# Changes to a minibinder against a bacterial nuclease-domain protein

The target was the bacterial Phage-Barnase-EndoU-ColicinE5/D-RelE like nuclease 3 domain-containing protein.

Target sequence: MENKWIFETVDYKGTPVVLSRDTWHTKAGNDKEGTHPEIRDYLEDVKTTVEAPDLVSRSTRDERSCIFYKLRIGRGVFAGKHLVVVVKYVKETTGLKGYVSTMYISRNVYSKGVQLWPEKKIQTK

Starting binder sequence: MELDDEDRAEFESALDNLFLRMYYQRRGRDFAEIERQARRIFRRYGREEGLSLFLRRYREAVRREEE

In silico complex, binder last:
């Protein structure tokens, strides 16, 4: 039986998150298929970014999606660059579940949505 | 048609990383391969009108390096 999931894990809050084989192939496939083929060397980093991100913001295009960042994890020609992992959350009969929708190496952090992690300090009144 | 900020960030990152792989790892001399990979990226984001400009600028960068 072929495994449908490249990985199954939990995010930084304990919510189940999966990466499908189809999504992985679309993004990290060979030079004929992938739009981000360099990500093939970062699969474990993608998983770790979901589990223990440096920064999480809410997507401005889709309120069900969150953007996860792991800073300065690039190697070689990608040194100093960041890993971006976008997770879409869906309510299912078994509870909330996240689906990785894209991942890529980025020069910059373009965090324009609400910052969810690290949590901002609450100002007392 | 203008990409939203999140699609633009992903699109620009894909092109930047293509340039890094092909130019700096000395793989950039096969222009047919560069065009195929660039076309895939531009098509994925509906930006095919920009492909010719990208390829022209890439060829110029390679030419300057050879001089």
């Amino acid at each position: 039986m072929e495994n449908k999931w490249i990985f199954e894990t939990v995010d930084y809050k304990g919510t189940p998150v999966v990466l499908s084989r189809d999504t992985w192939h679309t993004k990290a496939g060979n030079d004929k298929e992938g739009t981000h083929p360099e990500i093939r060397d970062y699969l474990e980093d993608v998983k770790t970014t979901v589990e223990a991100p440096d920064l999480v913001s809410r997507s401005t295009r889709d309120e069900r999606s969150c953007i996860f960042y792991k800073l300065r994890i690039g190697r070689g020609v990608f040194a100093g660059k960041h890993l971006v992992v976008v997770v879409k959350y869906v309510k299912e009969t078994t509870g909330l579940k996240g689906y990785v929708s894209t991942m890529y190496i980025s020069r910059n952090v373009y965090s324009k949505g609400v910052q969810l992690w690290p949590e901002k300090k609450i100002q007392t009144k | 048609m203008e990409l939203d900020d999140e699609d633009r960030a992903e699109f620009e990152s894909a092109l930047d990383n293509l340039f890094l792989r092909m130019y700096y790892q000395r793989r950039g001399r096969d222009f047919a391969e560069i065009e195929r990979q660039a076309r895939r990226i531009f098509r994925r984001y509906g930006r095919e009108e920009g492909l010719s400009l990208f390829l022209r600028r890439y060829r110029e960068a390679v030419r300057r390096e050879e001089e």

All structures and binding outcomes here are predictions, with no experimental measurements behind them.

## Mutant 1: E6S and S13R

The starting design, the first incumbent, received E6S and S13R in helix 1. Binder E6 had hydrogen-bonded to target S59 and T60 and rested against R61 and I67, while binder S13 had touched target Y104.

Predicted affinity fell sharply, and the mutant could not be placed reliably on the target. Serine was probably too short to replace the glutamate's hydrogen bonds, although a bulky arginine beside target Y104 may also have interfered.

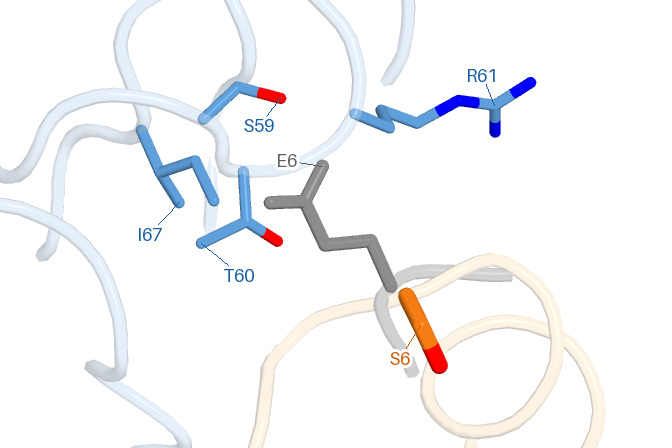
E6S overlaid on the incumbent's pose, with the old side chain in gray, the new one in orange, and target S59, T60, R61 and I67 in blue. Here and below, any dashes link polar atoms that lie close in one sampled model; only those that persist from model to model count as bonds in the text.

## Mutant 2: E6Q and Y45L

E6Q altered the same glutamate beside target S59, T60 and R61. It came with Y45L in helix 2, where the tyrosine had only grazed target H36.

The modelled interface deteriorated severely, again leaving no dependable binding pose. Glutamine keeps glutamate's length but lacks its charge, which suggests that this site near target R61 needed a carboxylate. Neither change at position 6 was tested alone, however.

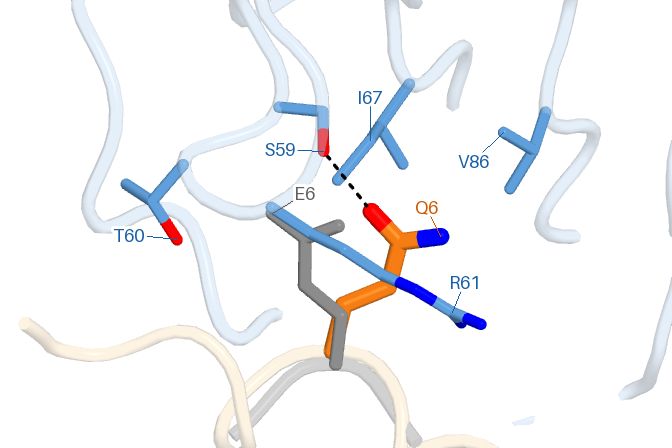
E6Q beside target S59, T60, R61, I67 and V86.

## Mutant 3: R44H

R44H replaced a helix 2 arginine that had leaned on target T35, with its positive charge close to that of target K27.

Predicted affinity rose, and this mutant became the incumbent. H44 kept the contact with target T35, and binder Y45 gained a hydrogen bond to target H36. Histidine is mostly uncharged at neutral pH, so it probably relieved the repulsion while preserving the packing.

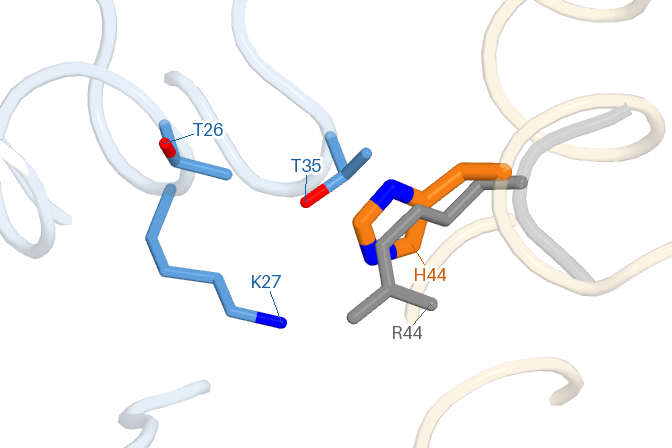
R44H with target T26, K27 and T35.

## Mutant 4: E10D and Q37Y

E10D shortened a helix 1 glutamate that had formed a salt bridge with target K27, hydrogen-bonded to H36 and T102, and touched Y104. Q37Y replaced a helix 2 residue with no lasting target contact.

Together the changes were expected to reduce affinity, and both were dropped. D10 still reached target H36 and Y104 but lost K27 and T102. Y37 met target P37 and hydrogen-bonded to the G34 backbone. These additions apparently did not make up for the shorter reach of aspartate.

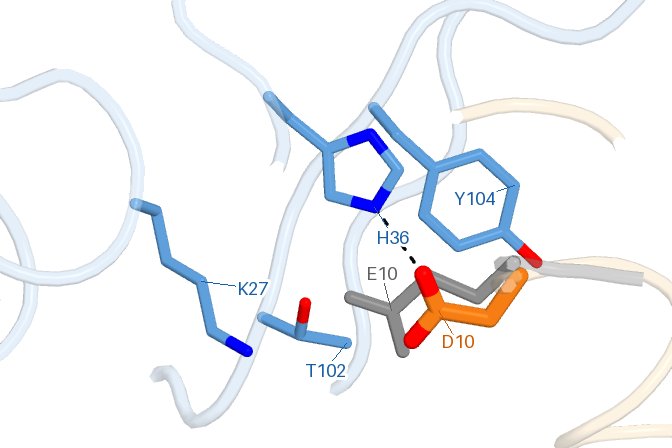
E10D among target K27, H36, T102 and Y104.

## Mutant 5: S13E and Y24F

S13E and Y24F both lay in helix 1. The serine had sat against target Y104, and the tyrosine had brushed target V77.

Predicted affinity was essentially unchanged, so the incumbent stayed. E13 spread across target Y104, S106, R107 and Y110, adding a salt bridge to R107 and hydrogen bonds to its backbone and to Y110. Binder F24 remained peripheral. The cost of stripping water from a carboxylate may have cancelled the value of the new contacts.

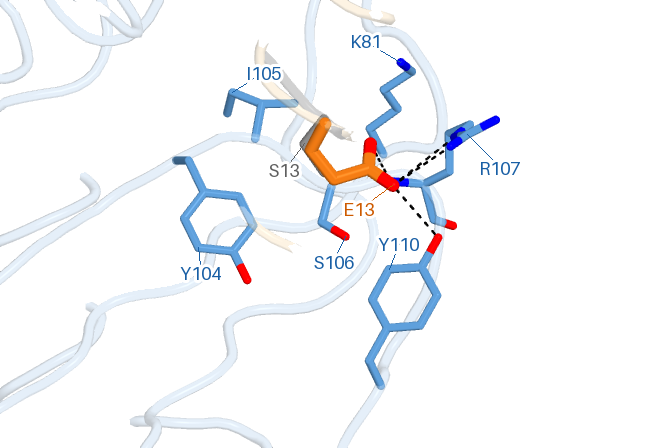
S13E near target K81, Y104, I105, S106, R107 and Y110.

## Mutant 6: R21Y

R21Y exchanged a helix 1 arginine that had lain along target P37 and E38 and formed a salt bridge with E38.

A large decrease in predicted affinity followed, and the change was discarded. Y21 packed against target P37, E38 and F78 and hydrogen-bonded to D31, but the salt bridge was gone. This acidic patch seemed to value a positive charge more than an aromatic ring.

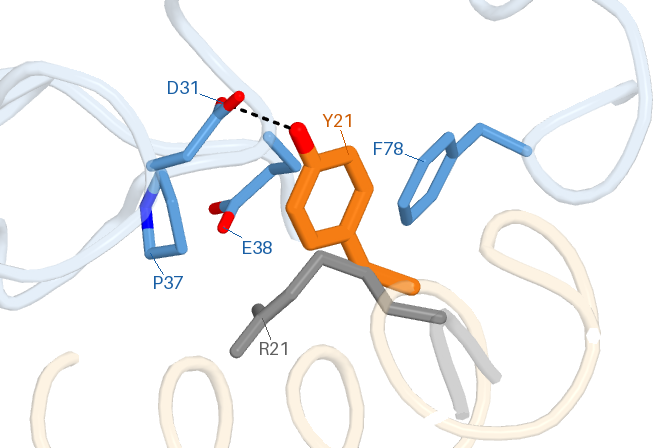
R21Y with target D31, P37, E38 and F78.

## Mutant 7: L20D and R47Q

L20D replaced a helix 1 leucine that had packed against target F78. R47Q altered a helix 3 arginine with no persistent partner on the target.

The modelled interface improved, and both changes were carried forward. D20 formed salt bridges with target K81 and R107. Binder S13, N17 and R36 also gained hydrogen bonds to target S106, K81 and the K32 backbone, respectively. An acid plausibly suited this basic patch better than leucine had, although its effect was not separated from that of R47Q.

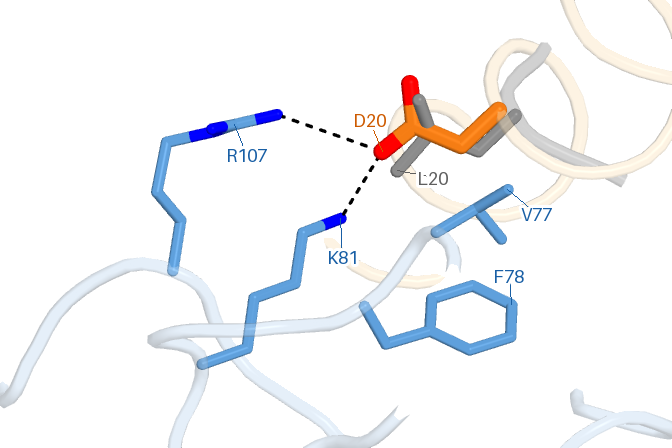
L20D near target V77, F78, K81 and R107.

## Mutant 8: A9F and E66D

A9F enlarged a helix 1 alanine that had touched target Y110. E66D shortened a helix 3 glutamate that had no regular target contact.

Predicted affinity held about level, and the incumbent remained. F9 covered target Y104, S106, N108, V109 and Y110, and binder E6 gained contacts with target Y110 and the R61 backbone. Losses may have offset these gains: binder D4 gave up its salt bridge with target R61, and binder E6 and E10 stopped packing against target I67 and T102, respectively.

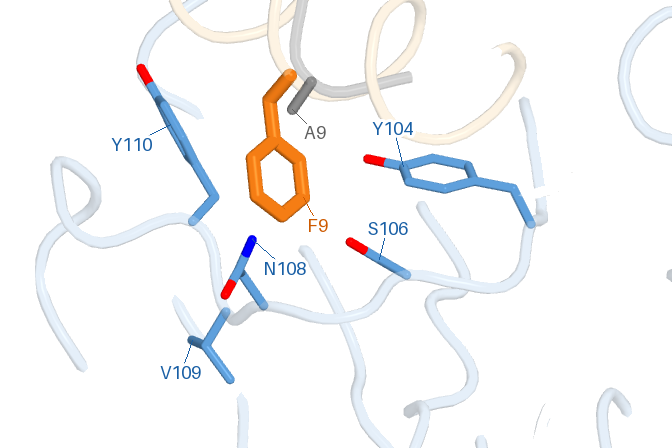
A9F against target Y104, S106, N108, V109 and Y110.

## Mutant 9: A9F and Y45F

A9F again replaced the alanine beside target Y110. This time it came with Y45F, which removed the hydroxyl from a tyrosine that had hydrogen-bonded to target H36.

This pair was expected to enhance affinity and entered the incumbent. F9 covered the same surface as before. F45 had no consistent target contact, while binder E10 gained a hydrogen bond to target H36. Removing the hydroxyl may have freed H36 to pair with the glutamate. The comparison with mutant 8 pointed toward Y45F, but E66D could instead have masked a benefit of A9F there.

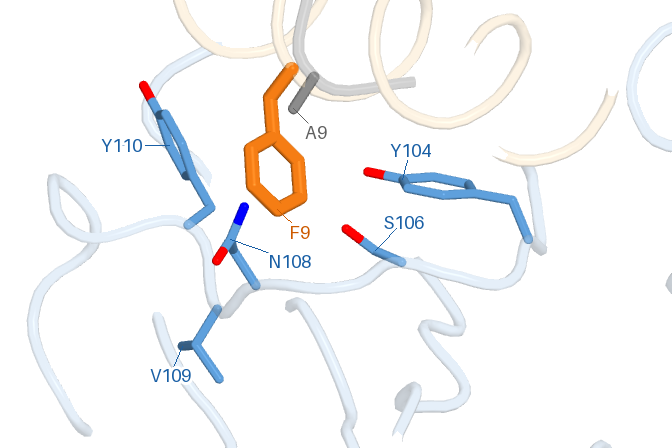
A9F in the mutant carrying Y45F, with target Y104, S106, N108, V109 and Y110.

## Mutant 10: E10Y and D16E

E10Y replaced the glutamate that by now had a salt bridge with target R61, hydrogen bonds to H36 and T102, and packing against Y104. D16E lengthened a helix 1 acid paired with target K81 and R107.

Predicted affinity decreased, and neither change was kept. E16 preserved its salt bridges. Y10 lay against target R61, V86 and Y104 without the glutamate's polar bonds, and binder F9 and S13 lost their packing on target Y104. Read alongside mutant 4, this suggested that position 10 needed both the charge and the length of glutamate.

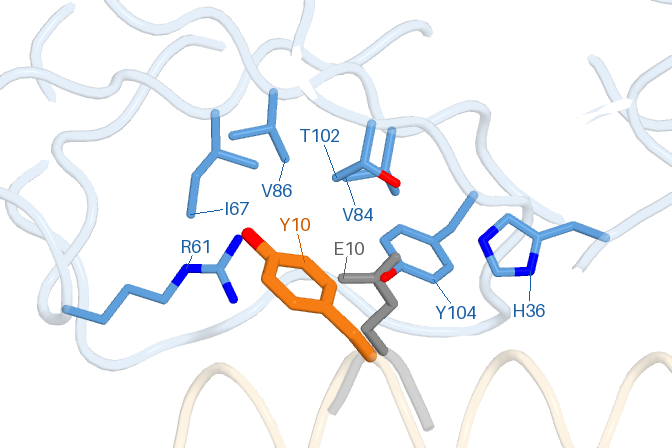
E10Y among target H36, R61, I67, V84, V86, T102 and Y104.

## Mutant 11: D4S

D4S changed a residue in the loop before helix 1, where the aspartate by then only skimmed target R61.

There was no appreciable shift in predicted affinity, and the incumbent stood. S4 was equally marginal to target R61, while binder R40 gained a contact with target K32. The charge at position 4 was probably dispensable because other binder acids already served R61.

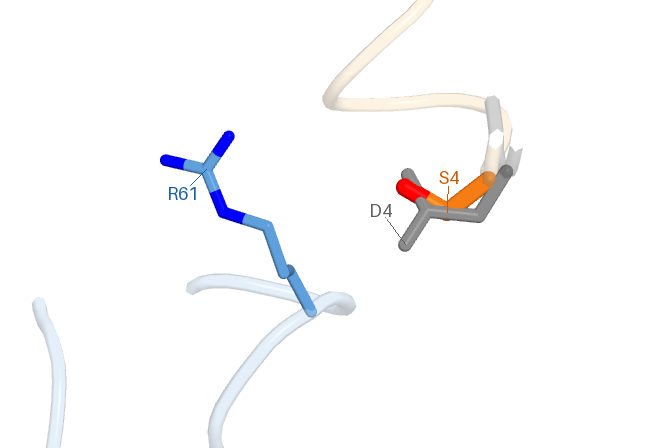
D4S beside target R61.

## Mutant 12: F9Y

F9Y added a hydroxyl to the ring that had covered target Y104, S106, N108, V109 and Y110.

Predicted affinity stayed about the same, so F9 was retained. Y9 kept that packing and hydrogen-bonded to target S106 and the N108 backbone. Those bonds may merely have replaced bonds to water, giving little net gain.

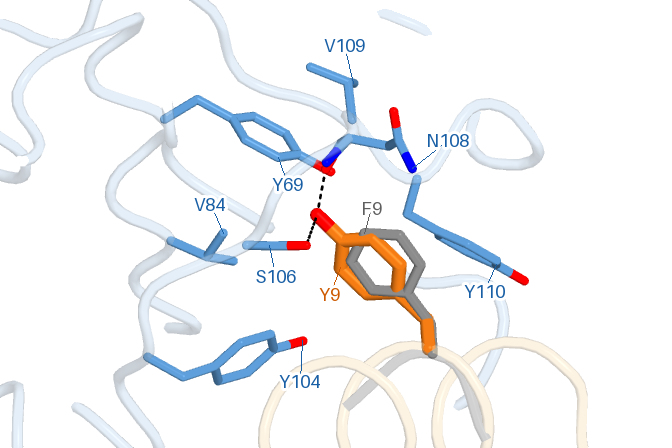
F9Y with target Y69, V84, Y104, S106, N108, V109 and Y110.

## Mutant 13: R27P and G28R

R27P and G28R altered the loop between helices 1 and 2. Neither original residue had been in sustained contact with the target.

Predicted affinity increased, making this mutant the incumbent. The new residues did not engage the target either, but neighbouring R29 gained a salt bridge with target D31, and binder R40 packed against target K32. Adding proline and removing glycine both restrict a backbone, so the pair may have held the loop in a shape that presented R29 to the target.

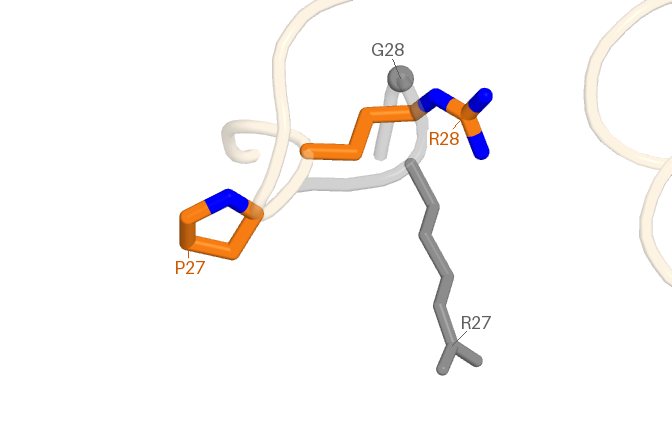
R27P and G28R, with the old binder overlaid on the new pose and no target residue near enough to draw.

## Mutant 14: D7E and V62A

D7E lengthened a helix 1 aspartate that had formed a salt bridge with target R61. V62A trimmed a helix 3 valine with no stable target contact.

The modelled interface deteriorated, and the pair was set aside. E7 kept the salt bridge and also packed against target R61. Binder D4 regained its bridge to that arginine, but binder E6 and E10 lost theirs, and binder R21 left target P37. The longer acid may have competed with its neighbours, or the smaller residue at 62 may have unsettled the fold.

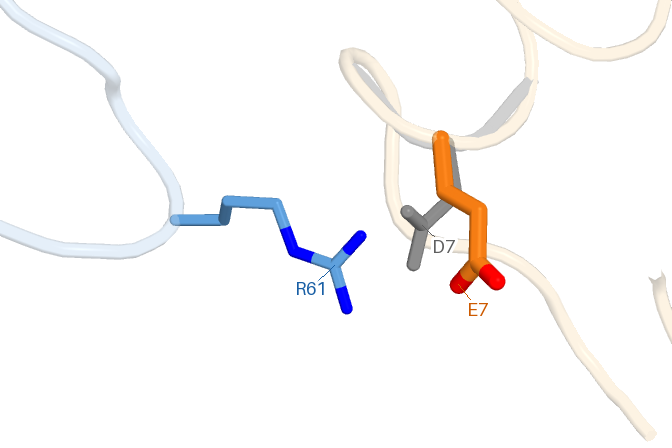
D7E beside target R61.

## Mutant 15: F31Y and R59L

F31Y lay in helix 2 and R59L in helix 3. Neither old side chain had touched the target consistently.

Predicted affinity fell steeply, leaving the incumbent in place. The new side chains also stayed off the target, but binder R29 and Q37 lost their contacts with target D31, and binder E33 no longer sat near it. Direct contacts at the changed positions did not explain the fall; disturbed packing between the binder's helices is one possibility.

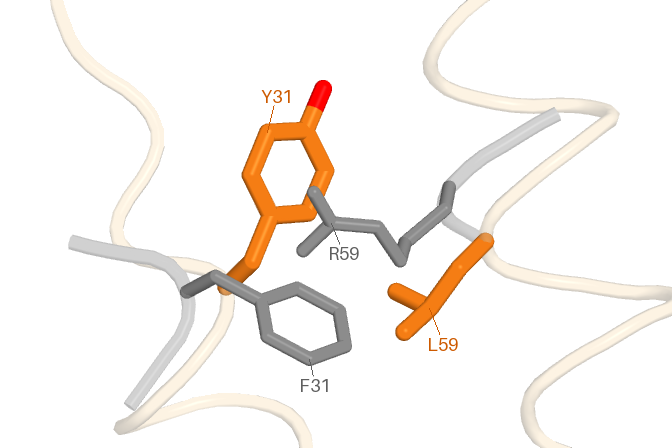
F31Y and R59L, with no target residue within drawing range.

## Mutant 16: V62A

V62A was next made alone, at the helix 3 position that had no steady partner on the target.

The change was expected to reduce affinity and was not adopted. A62 stayed off the interface, yet binder R29 and Q37 lost target D31, while binder R40 gained target G34. Valine may have supported the binder's shape from a distance. This result also meant that the decline in mutant 14 could not be assigned to D7E.

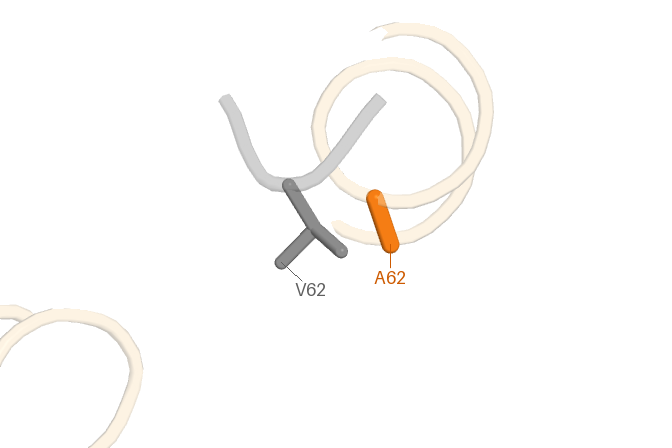
V62A, with no target residue close enough to appear.

## The final design

The best design overall was mutant 13, which carried A9F, L20D, R27P, G28R, R44H, Y45F and R47Q. Its predicted affinity was far above that of the starting design, and its interface was modelled with confidence.

Final binder sequence: MELDDEDRFEFESALDNLFDRMYYQRPRRDFAEIERQARRIFRHFGQEEGLSLFLRRYREAVRREEE

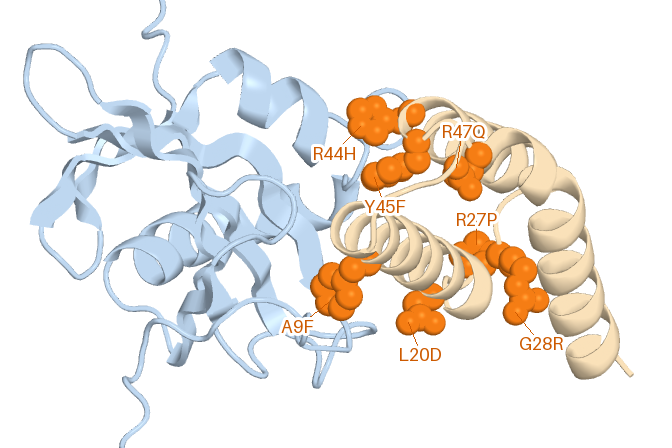
The whole final complex, with the target in pale blue, the binder in pale orange, and side chains that differ from the start as orange spheres.

## What this target wants from a binder

The predictions favored an acidic helix 1 as the core of the interface. Glutamates at binder positions 6 and 10 reached target S59 and T60, and H36 and T102, respectively, and joined binder D7 around target R61. Binder D16 and D20 paired with target K81 and R107, and binder D5 with target K112. On the same helix, position 21 favored arginine opposite target E38, and N17 hydrogen-bonded to target E38, K81 and the I105 backbone. At position 9, phenylalanine and tyrosine served about equally against target Y104 and Y110.

Beyond helix 1, the favored design set R29 and R40 against the target loop from D31 to G34, and the largely neutral H44 and nonpolar F45 against target T35.

The predictions argued against tyrosine in place of binder R21, a positive charge at position 44 beside target K27, and, on the evidence of paired changes, shortening or neutralizing binder E6 or E10. They also favored keeping binder V62 and the F31 and R59 pair, although these lay off the interface. Extra contacts alone often left predicted affinity unchanged, whereas its increases tended to accompany better matching of charges with the main polar contacts preserved.